Student: Which surface of the target does this binder cover? The target is a YbaB/EbfC family nucleoid-associated protein from Mesonia, with this sequence: MFGDMMNKLQETQKKVEETKERLKNVSLQESTTDDLLKITISAAREIKHIEIADELLEDKEQLEDYLILTLNKAIQKANDMHEAEIAAVAKEGMPNIPGMDMFK
The starting binder is a nanobody, numbered straight along its chain: QVQLVESGGGLVQAGGSLRLSCVVSGSIPSNYISGWYRQAPGKQRELVAAIFSDGTTNYVDSVKGRFTISKDNAKKTVYLQMNSLKPEDTADYFCNLVDIDRPLNRVWGQGTQVTVSS

Predicted starting complex, target first:
Amino acid sequence: MFGDMMNKLQETQKKVEETKERLKNVSLQESTTDDLLKITISAAREIKHIEIADELLEDKEQLEDYLILTLNKAIQKANDMHEAEIAAVAKEGMPNIPGMDMFK
Amino acid sequence: QVQLVESGGGLVQAGGSLRLSCVVSGSIPSNYISGWYRQAPGKQRELVAAIFSDGTTNYVDSVKGRFTISKDNAKKTVYLQMNSLKPEDTADYFCNLVDIDRPLNRVWGQGTQVTVSS
Repeated sequence: MFGDMMNKLQETQKKVEETKERLKNVSLQESTTDDLLKITISAAREIKHIEIADELLEDKEQLEDYLILTLNKAIQKANDMHEAEIAAVAKEGMPNIPGMDMFK
Repeated sequence: QVQLVESGGGLVQAGGSLRLSCVVSGSIPSNYISGWYRQAPGKQRELVAAIFSDGTTNYVDSVKGRFTISKDNAKKTVYLQMNSLKPEDTADYFCNLVDIDRPLNRVWGQGTQVTVSS
């Protein structure tokens, strides 16, 4: 019983680390509705690519506003995906331990 | 309660295409991620593609440009269009849906087998 729990915890930690590595290769693109700015970010929350239309280069304030809006949306979605995937792996490792609900 | 039913799997030759469908029934949360996962024999289930409730899409790099995830809100259906299929795409494909605000509340379909022959 004790050895089985320790093996389960070690397997779960390994799966979590493997999942974090796989999430580096999962990407999303967030863009403005006019497609003038596109941000590619990984589910490991790393910015991979920024694509800026030439039109935006002529309006510094618009570019800065677009960057703030689009980067924050991209980061939030990457974080939502990351947290959902890690939660799924953690749940699979410890699905039905009696008394689990008693832990804070 | 949300339920998911997949269809569209089968046997296809390399270079071919398949379209998977995932019909969602029940009360769908307003802030969700729905996705397609695959599991080859002896491997962990892995994310292939996902779509947020607002339409934003995610892909694992190995399928980007070949696979397209989409949804039809009126039909409550999530699709995976798989083009240029390769033998390494052979797996059981599972649809799921997770409430972003309750990420432990994840629902899975039964799966559909995709076999790509060379």

Tutor: It covers a patch built from helices and a strand. The target's Val26, Leu28, Met81, Ala84, Ala87 and Ala88 offer greasy or small surfaces, while Arg22, Glu30, Lys77, Asp80, Glu85 and Lys91 bring charge. The strand around Asn25 and Ser27 also offers backbone for pairing. The structures here are modelled, and any effect on binding is a computed prediction, not a laboratory measurement.

Student: The first trial changes aspartate 54 to glutamate in CDR2. Asp54 forms a salt bridge with the target's Lys77. Does a longer acid matter?

Tutor: Hardly: the variant ranks about the same, and the parent stays as it is. Glu54 keeps the salt bridge and also rests against Lys77. Probably the retained negative charge matters more here than the added length.

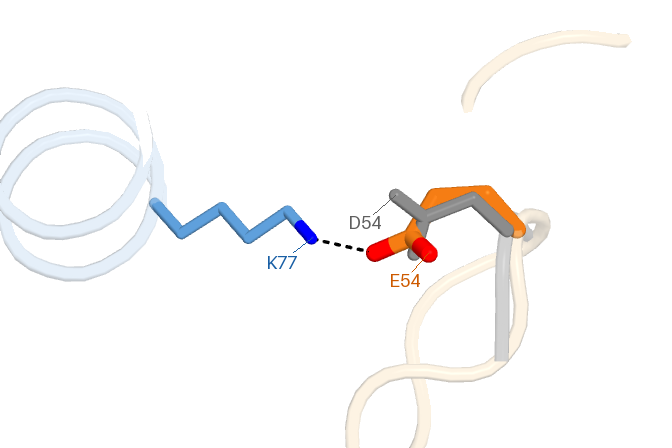
Aspartate 54 to glutamate beside the target's Lys77, with the old side chain gray, the new one orange and the target blue. In every panel, a dashed line is a polar contact in that particular model; the text follows the consensus of the predictions, so the two can differ.

Student: The next trial combines three changes: alanine 50 to valine, asparagine 58 to tyrosine, and arginine 106 to leucine. Ala50 touches Met81 and Asn58 touches Leu28. Arg106 forms a salt bridge with Glu85, hydrogen-bonds to the backbone of Ala84 and lies against Ala88.

Tutor: Together they make a far poorer predicted binder, so none is kept. Val50 still meets Met81, Tyr58 reaches Val26, Leu28 and Met81, and Leu106 lies on Ala87, Ala88 and Lys91. But the whole pose shifts, and Ile33 and Leu47 lose their contacts with Met81. Leucine has no charge to offer Glu85, which may contribute, though the trial cannot separate the three.

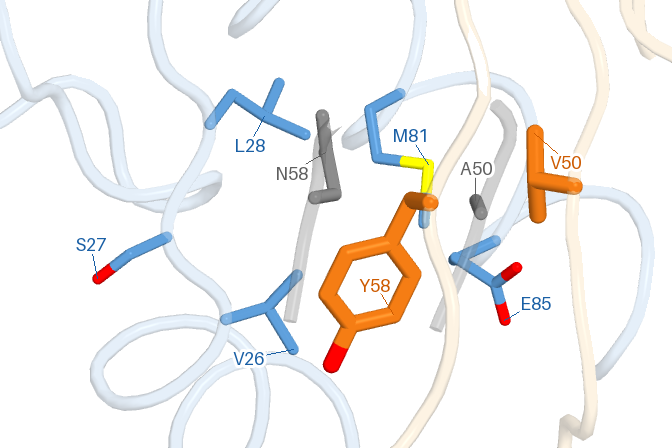
Asparagine 58 to tyrosine and alanine 50 to valine, near the target's Val26, Ser27, Leu28, Met81 and Glu85.

Student: Now a single change from the same parent: phenylalanine 52 to isoleucine. Phe52, in CDR2, lies against Lys77. Is any greasy side chain enough?

Tutor: Not by this prediction; computed binding goes down sharply and the parent stands. The model no longer settles on a reliable placement, so there are no new contacts to read. Isoleucine is greasy but lacks the aromatic ring, which may be what suits Lys77.

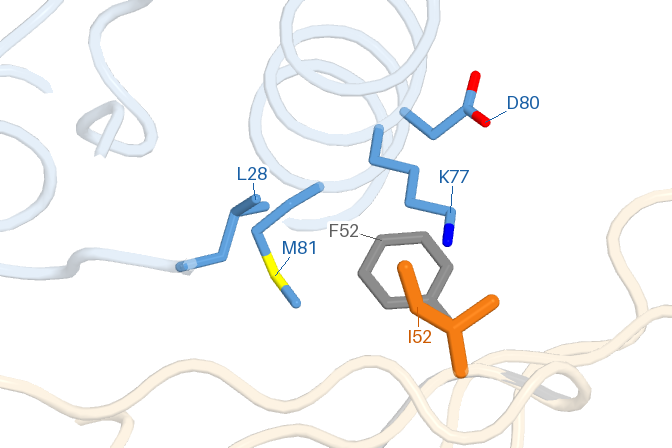
Phenylalanine 52 to isoleucine, laid onto the earlier pose near the target's Leu28, Lys77, Asp80 and Met81.

Student: Then aspartate 54 to serine, isoleucine 100 to threonine and leucine 104 to methionine go in together. Asp54 has its Lys77 salt bridge, Ile100 touches Asp80, and Leu104 covers Ala87 and Lys91, with its backbone hydrogen-bonded to Lys91.

Tutor: The trio ranks far worse and is dropped. No dependable pose emerges. Serine cannot replace aspartate's charge opposite Lys77, a plausible part of the loss, but blame cannot be divided among the three.

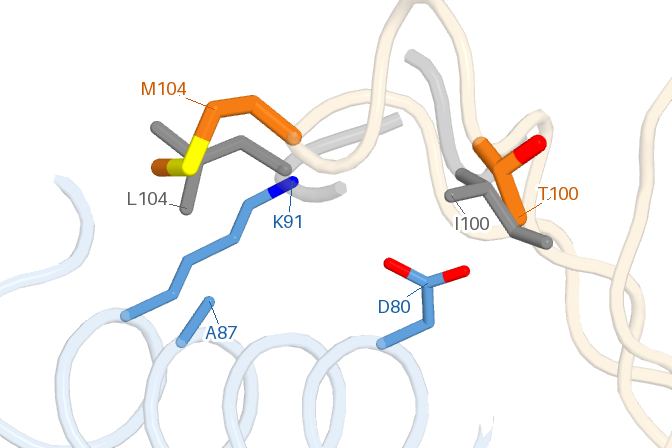
Leucine 104 to methionine and isoleucine 100 to threonine, laid onto the earlier pose near the target's Asp80, Ala87 and Lys91.

Student: Another CDR2 set: threonine 57 to histidine, asparagine 58 to tyrosine and tyrosine 59 to threonine. Thr57 only grazes the strand at Ser27, Leu28 and Gln29, Asn58 touches Leu28, and Tyr59 pairs backbone to backbone with Ser27.

Tutor: This set is predicted to bind worse, so the parent is unchanged. Yet Tyr58 gains plenty: it covers Val26, Ser27, Leu28, Ala43 and Met81, and hydrogen-bonds to the backbone of Lys77 and Ala78. Thr59 keeps the pairing with Ser27, and His57 still only grazes the strand. The contacts don't explain the loss.

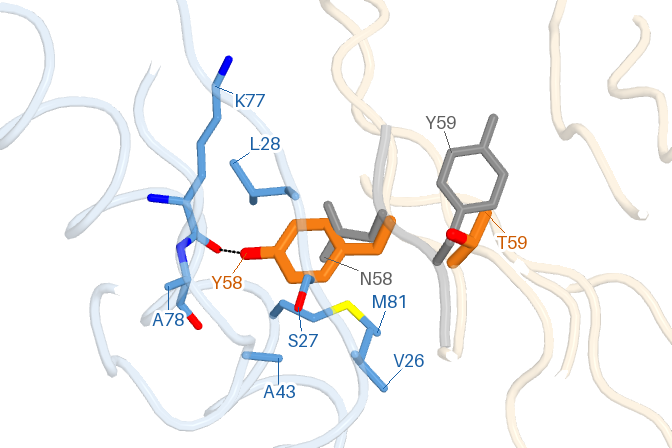
Asparagine 58 to tyrosine and tyrosine 59 to threonine, near the target's Val26, Ser27, Leu28, Ala43, Lys77, Ala78 and Met81.

Student: In CDR3, proline 103 to tryptophan. Pro103 sits only loosely near Ala84 and Ala87. Could a large aromatic fill that space?

Tutor: The change is predicted to diminish binding by a large margin, and proline stays. The modelled complex loses its clear arrangement. Tryptophan is much bulkier, so crowding against the helix is a reasonable suspicion.

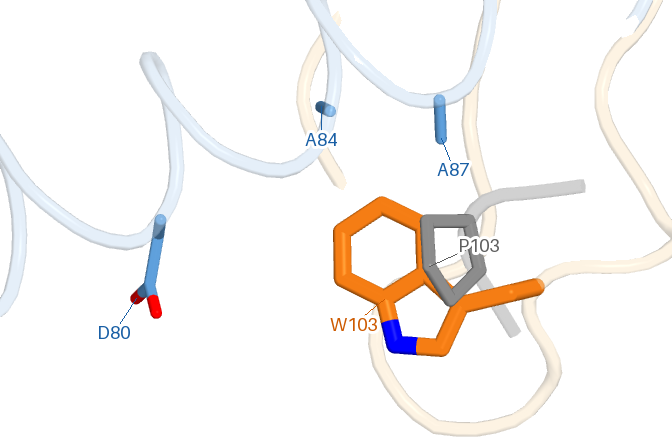
Proline 103 to tryptophan, laid onto the earlier pose near the target's Asp80, Ala84 and Ala87.

Student: What about arginine 106 to tyrosine, alone? The arginine has its salt bridge with Glu85, its hydrogen bond to the backbone of Ala84 and its contact with Ala88.

Tutor: Tyrosine here gives a far poorer predicted binder, so Arg106 remains. The prediction offers no trustworthy pose. Tyrosine is polar but normally uncharged, so it cannot form the salt bridge with Glu85, the likeliest reason.

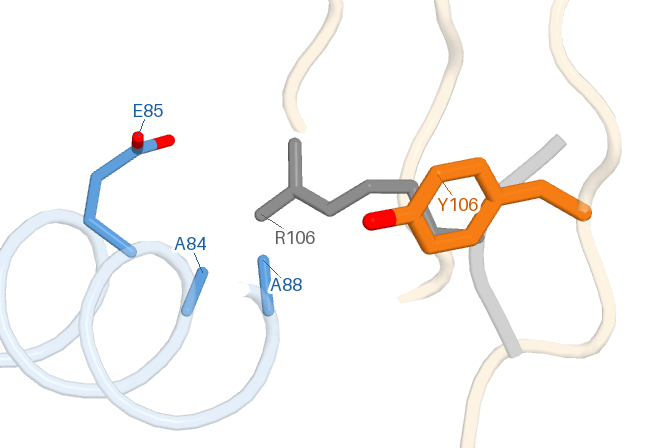
Arginine 106 to tyrosine, laid onto the earlier pose near the target's Ala84, Glu85 and Ala88.

Student: Next, valine 98 to leucine, also in CDR3. Val98 comes only marginally close to Ala84.

Tutor: It ranks worse, and the parent keeps valine. Leu98 does make firmer contact with Ala84, so the contacts alone don't account for the drop. The extra bulk may cost something elsewhere, but nothing here shows where.

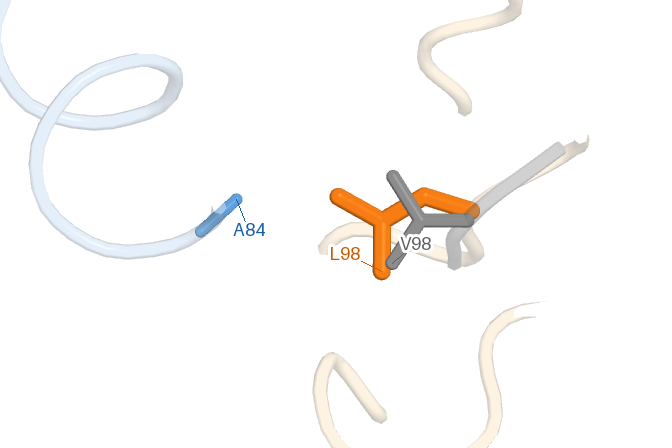
Valine 98 to leucine beside the target's Ala84.

Student: Back to proline 103, this time to phenylalanine. The old residue is the same, lightly placed near Ala84 and Ala87, but the new ring is smaller than tryptophan's.

Tutor: Computed binding again goes down by a wide margin, and proline is retained. Once more the pose is unreliable. With both aromatics failing in the predictions, excess size at 103 is the simplest inference.

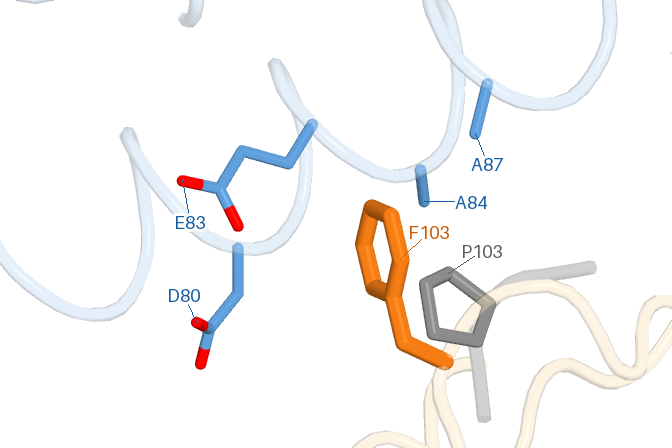
Proline 103 to phenylalanine, near the target's Asp80, Glu83, Ala84 and Ala87.

Student: Three changes again: aspartate 54 to phenylalanine, asparagine 58 to threonine and tyrosine 59 to proline. These replace the Lys77 salt bridge, the Leu28 contact and the residue whose backbone pairs with Ser27.

Tutor: As a group they are predicted to bind far worse, and none is carried forward. No firm placement results. Proline has no backbone N-H, so it may disturb the strand pairing, but losing the acid at 54 could matter as well.

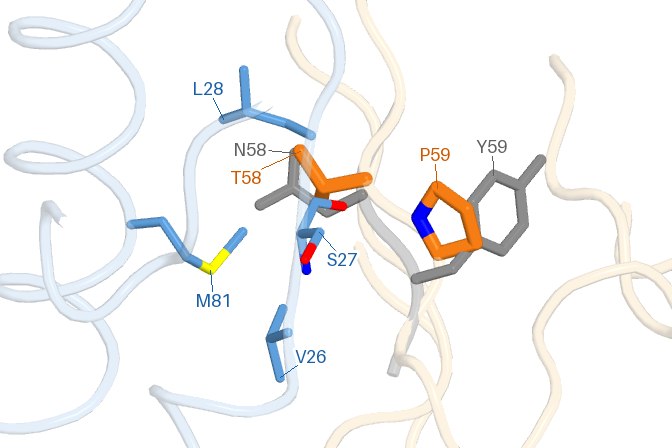
Asparagine 58 to threonine and tyrosine 59 to proline, laid onto the earlier pose near the target's Val26, Ser27, Leu28 and Met81.

Student: And phenylalanine 52 to leucine, threonine 56 to tyrosine and tyrosine 59 to proline? Phe52 lies on Lys77, Thr56 touches and hydrogen-bonds to Lys77, and Tyr59 has its backbone pairing with Ser27.

Tutor: That combination ranks far worse, leaving the parent untouched. The model finds no convincing arrangement. Leucine, like isoleucine, takes the aromatic ring away from 52, and proline returns at 59; either could contribute, and the trial cannot say which dominates.

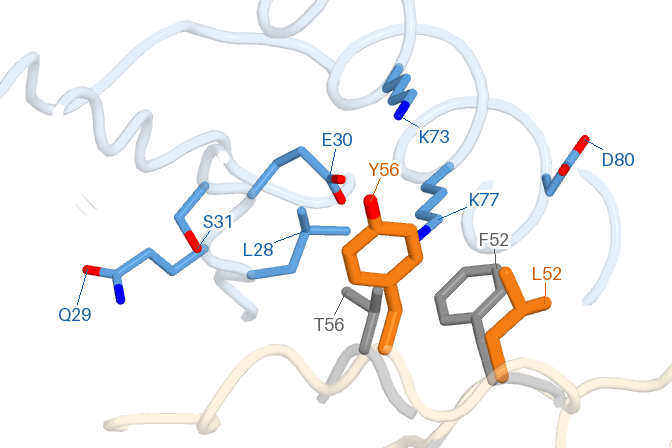
Threonine 56 to tyrosine and phenylalanine 52 to leucine, laid onto the earlier pose near the target's Leu28, Gln29, Glu30, Ser31, Lys73, Lys77 and Asp80.

Student: Now asparagine 58 to leucine, on its own. Asn58 is a polar residue touching only Leu28.

Tutor: This one ranks better and becomes the new parent. Leu58 covers Val26, Ser27, Leu28 and Met81, and Phe52 now also touches Leu28. A greasy side chain likely suits this mostly greasy pocket better than a polar amide.

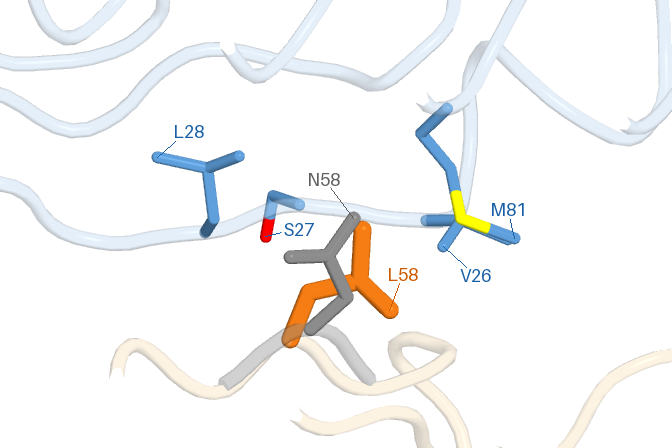
Asparagine 58 to leucine among the target's Val26, Ser27, Leu28 and Met81.

Student: With Leu58 in place, the next trial changes serine 53 to aspartate. Ser53 has no lasting contact with the target.

Tutor: The result is about level with the parent, so serine stays. Asp53 makes no lasting contact either, which fits the flat outcome.

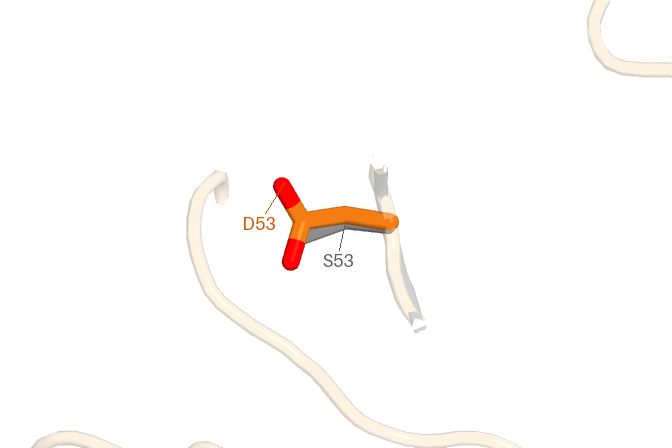
Serine 53 to aspartate, with no target residue close enough to be drawn.

Student: Then tyrosine 32 to valine in CDR1, threonine 57 to lysine in CDR2 and arginine 102 to aspartate in CDR3. Only Thr57 comes near the target, skimming Ser27, Leu28 and Gln29.

Tutor: The three together are predicted to boost binding, and all are carried forward alongside Leu58. Yet none of the new residues gains a solid contact: Lys57 still skims the strand, and the other two remain clear of the target. Elsewhere, Val98 now rests on Ala84 while Leu47 loses Val26. The contacts give no clear reason, and credit cannot be assigned to any one change.

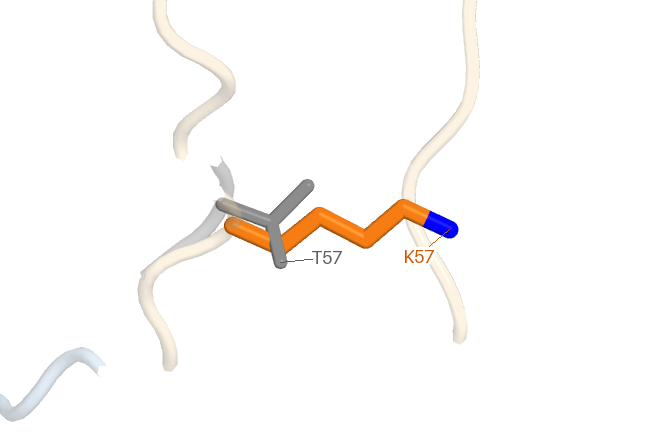
Threonine 57 to lysine, with no target residue close enough to be drawn.

Student: From this new parent, aspartate 54 to arginine. Asp54 still bridges to Lys77, but it also sits near Glu30, which has the same charge. Would a positive residue help?

Tutor: It is a poorer predicted binder, and aspartate stays. Arg54 finds no stable partner on the target, and Phe52 loses its contact with Leu28. Arginine shares Lys77's positive charge, so repulsion probably replaces attraction.

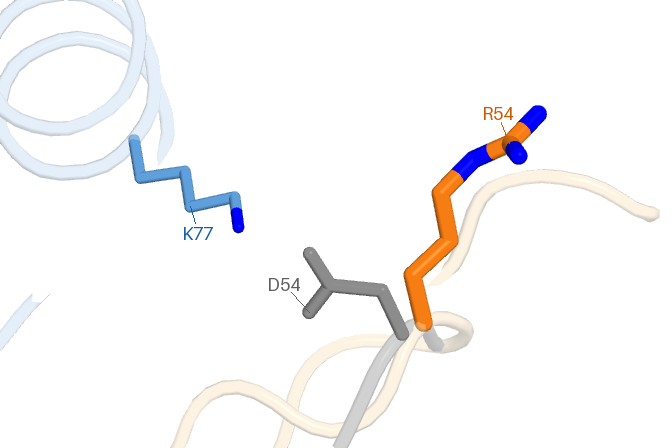
Aspartate 54 to arginine beside the target's Lys77.

Student: Finally, serine 53 to asparagine, leucine 58 to asparagine and arginine 106 to leucine. Ser53 is free of the target, Leu58 covers Val26, Ser27, Leu28 and Met81, and Arg106 holds Glu85, the backbone of Ala84 and Ala88.

Tutor: The set is predicted to diminish binding greatly, so the parent survives. No pose can be relied on. It removes both the greasy cover at 58 and the charge at 106, a likely double cost, though their shares are unknown.

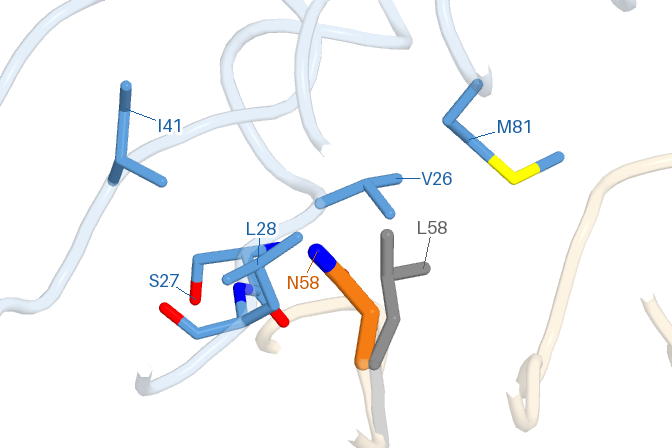
Leucine 58 to asparagine, laid onto the earlier pose near the target's Val26, Ser27, Leu28, Ile41 and Met81.

Student: So which design ends up best?

Tutor: The one carrying leucine 58, valine 32, lysine 57 and aspartate 102. It ranks far better than the start, with a confidently predicted interface. Its sequence is: QVQLVESGGGLVQAGGSLRLSCVVSGSIPSNVISGWYRQAPGKQRELVAAIFSDGTKLYVDSVKGRFTISKDNAKKTVYLQMNSLKPEDTADYFCNLVDIDDPLNRVWGQGTQVTVSS

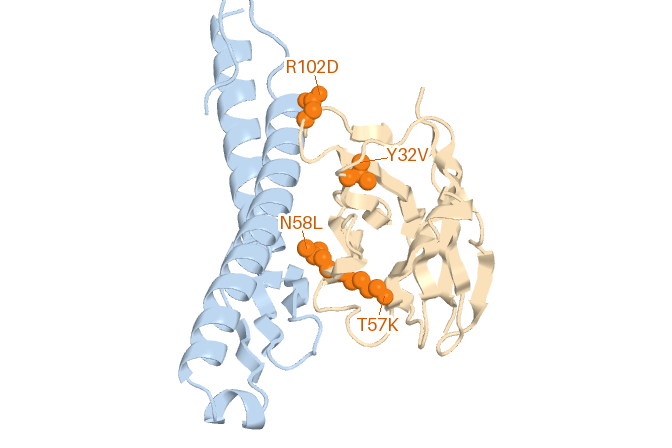
The whole final complex, with the target pale blue, the binder pale orange and the side chains that differ from the start shown as orange spheres.

Student: What does this target want from a binder, then?

Tutor: The predictions favor a greasy, mid-sized side chain at 58, where leucine covers Val26, Leu28 and Met81. Tyrosine there appears only in losing combinations, so its own effect is unknown. They favor an acid at 54 facing Lys77: glutamate does about as well as aspartate, while arginine does worse. At 52, keep the aromatic phenylalanine; isoleucine alone is far worse, and leucine fails in company.

In CDR3, keep arginine at 106 for Glu85, since tyrosine alone fails badly and leucine appears only in failing sets. Keep the compact proline at 103 and valine at 98, avoiding larger replacements. Proline at 59 is best avoided, though it is tested only alongside other changes. Position 53 tolerates aspartate, with no gain. The changes at 32, 57 and 102 are worth keeping as a set, because nothing shows which of them helps.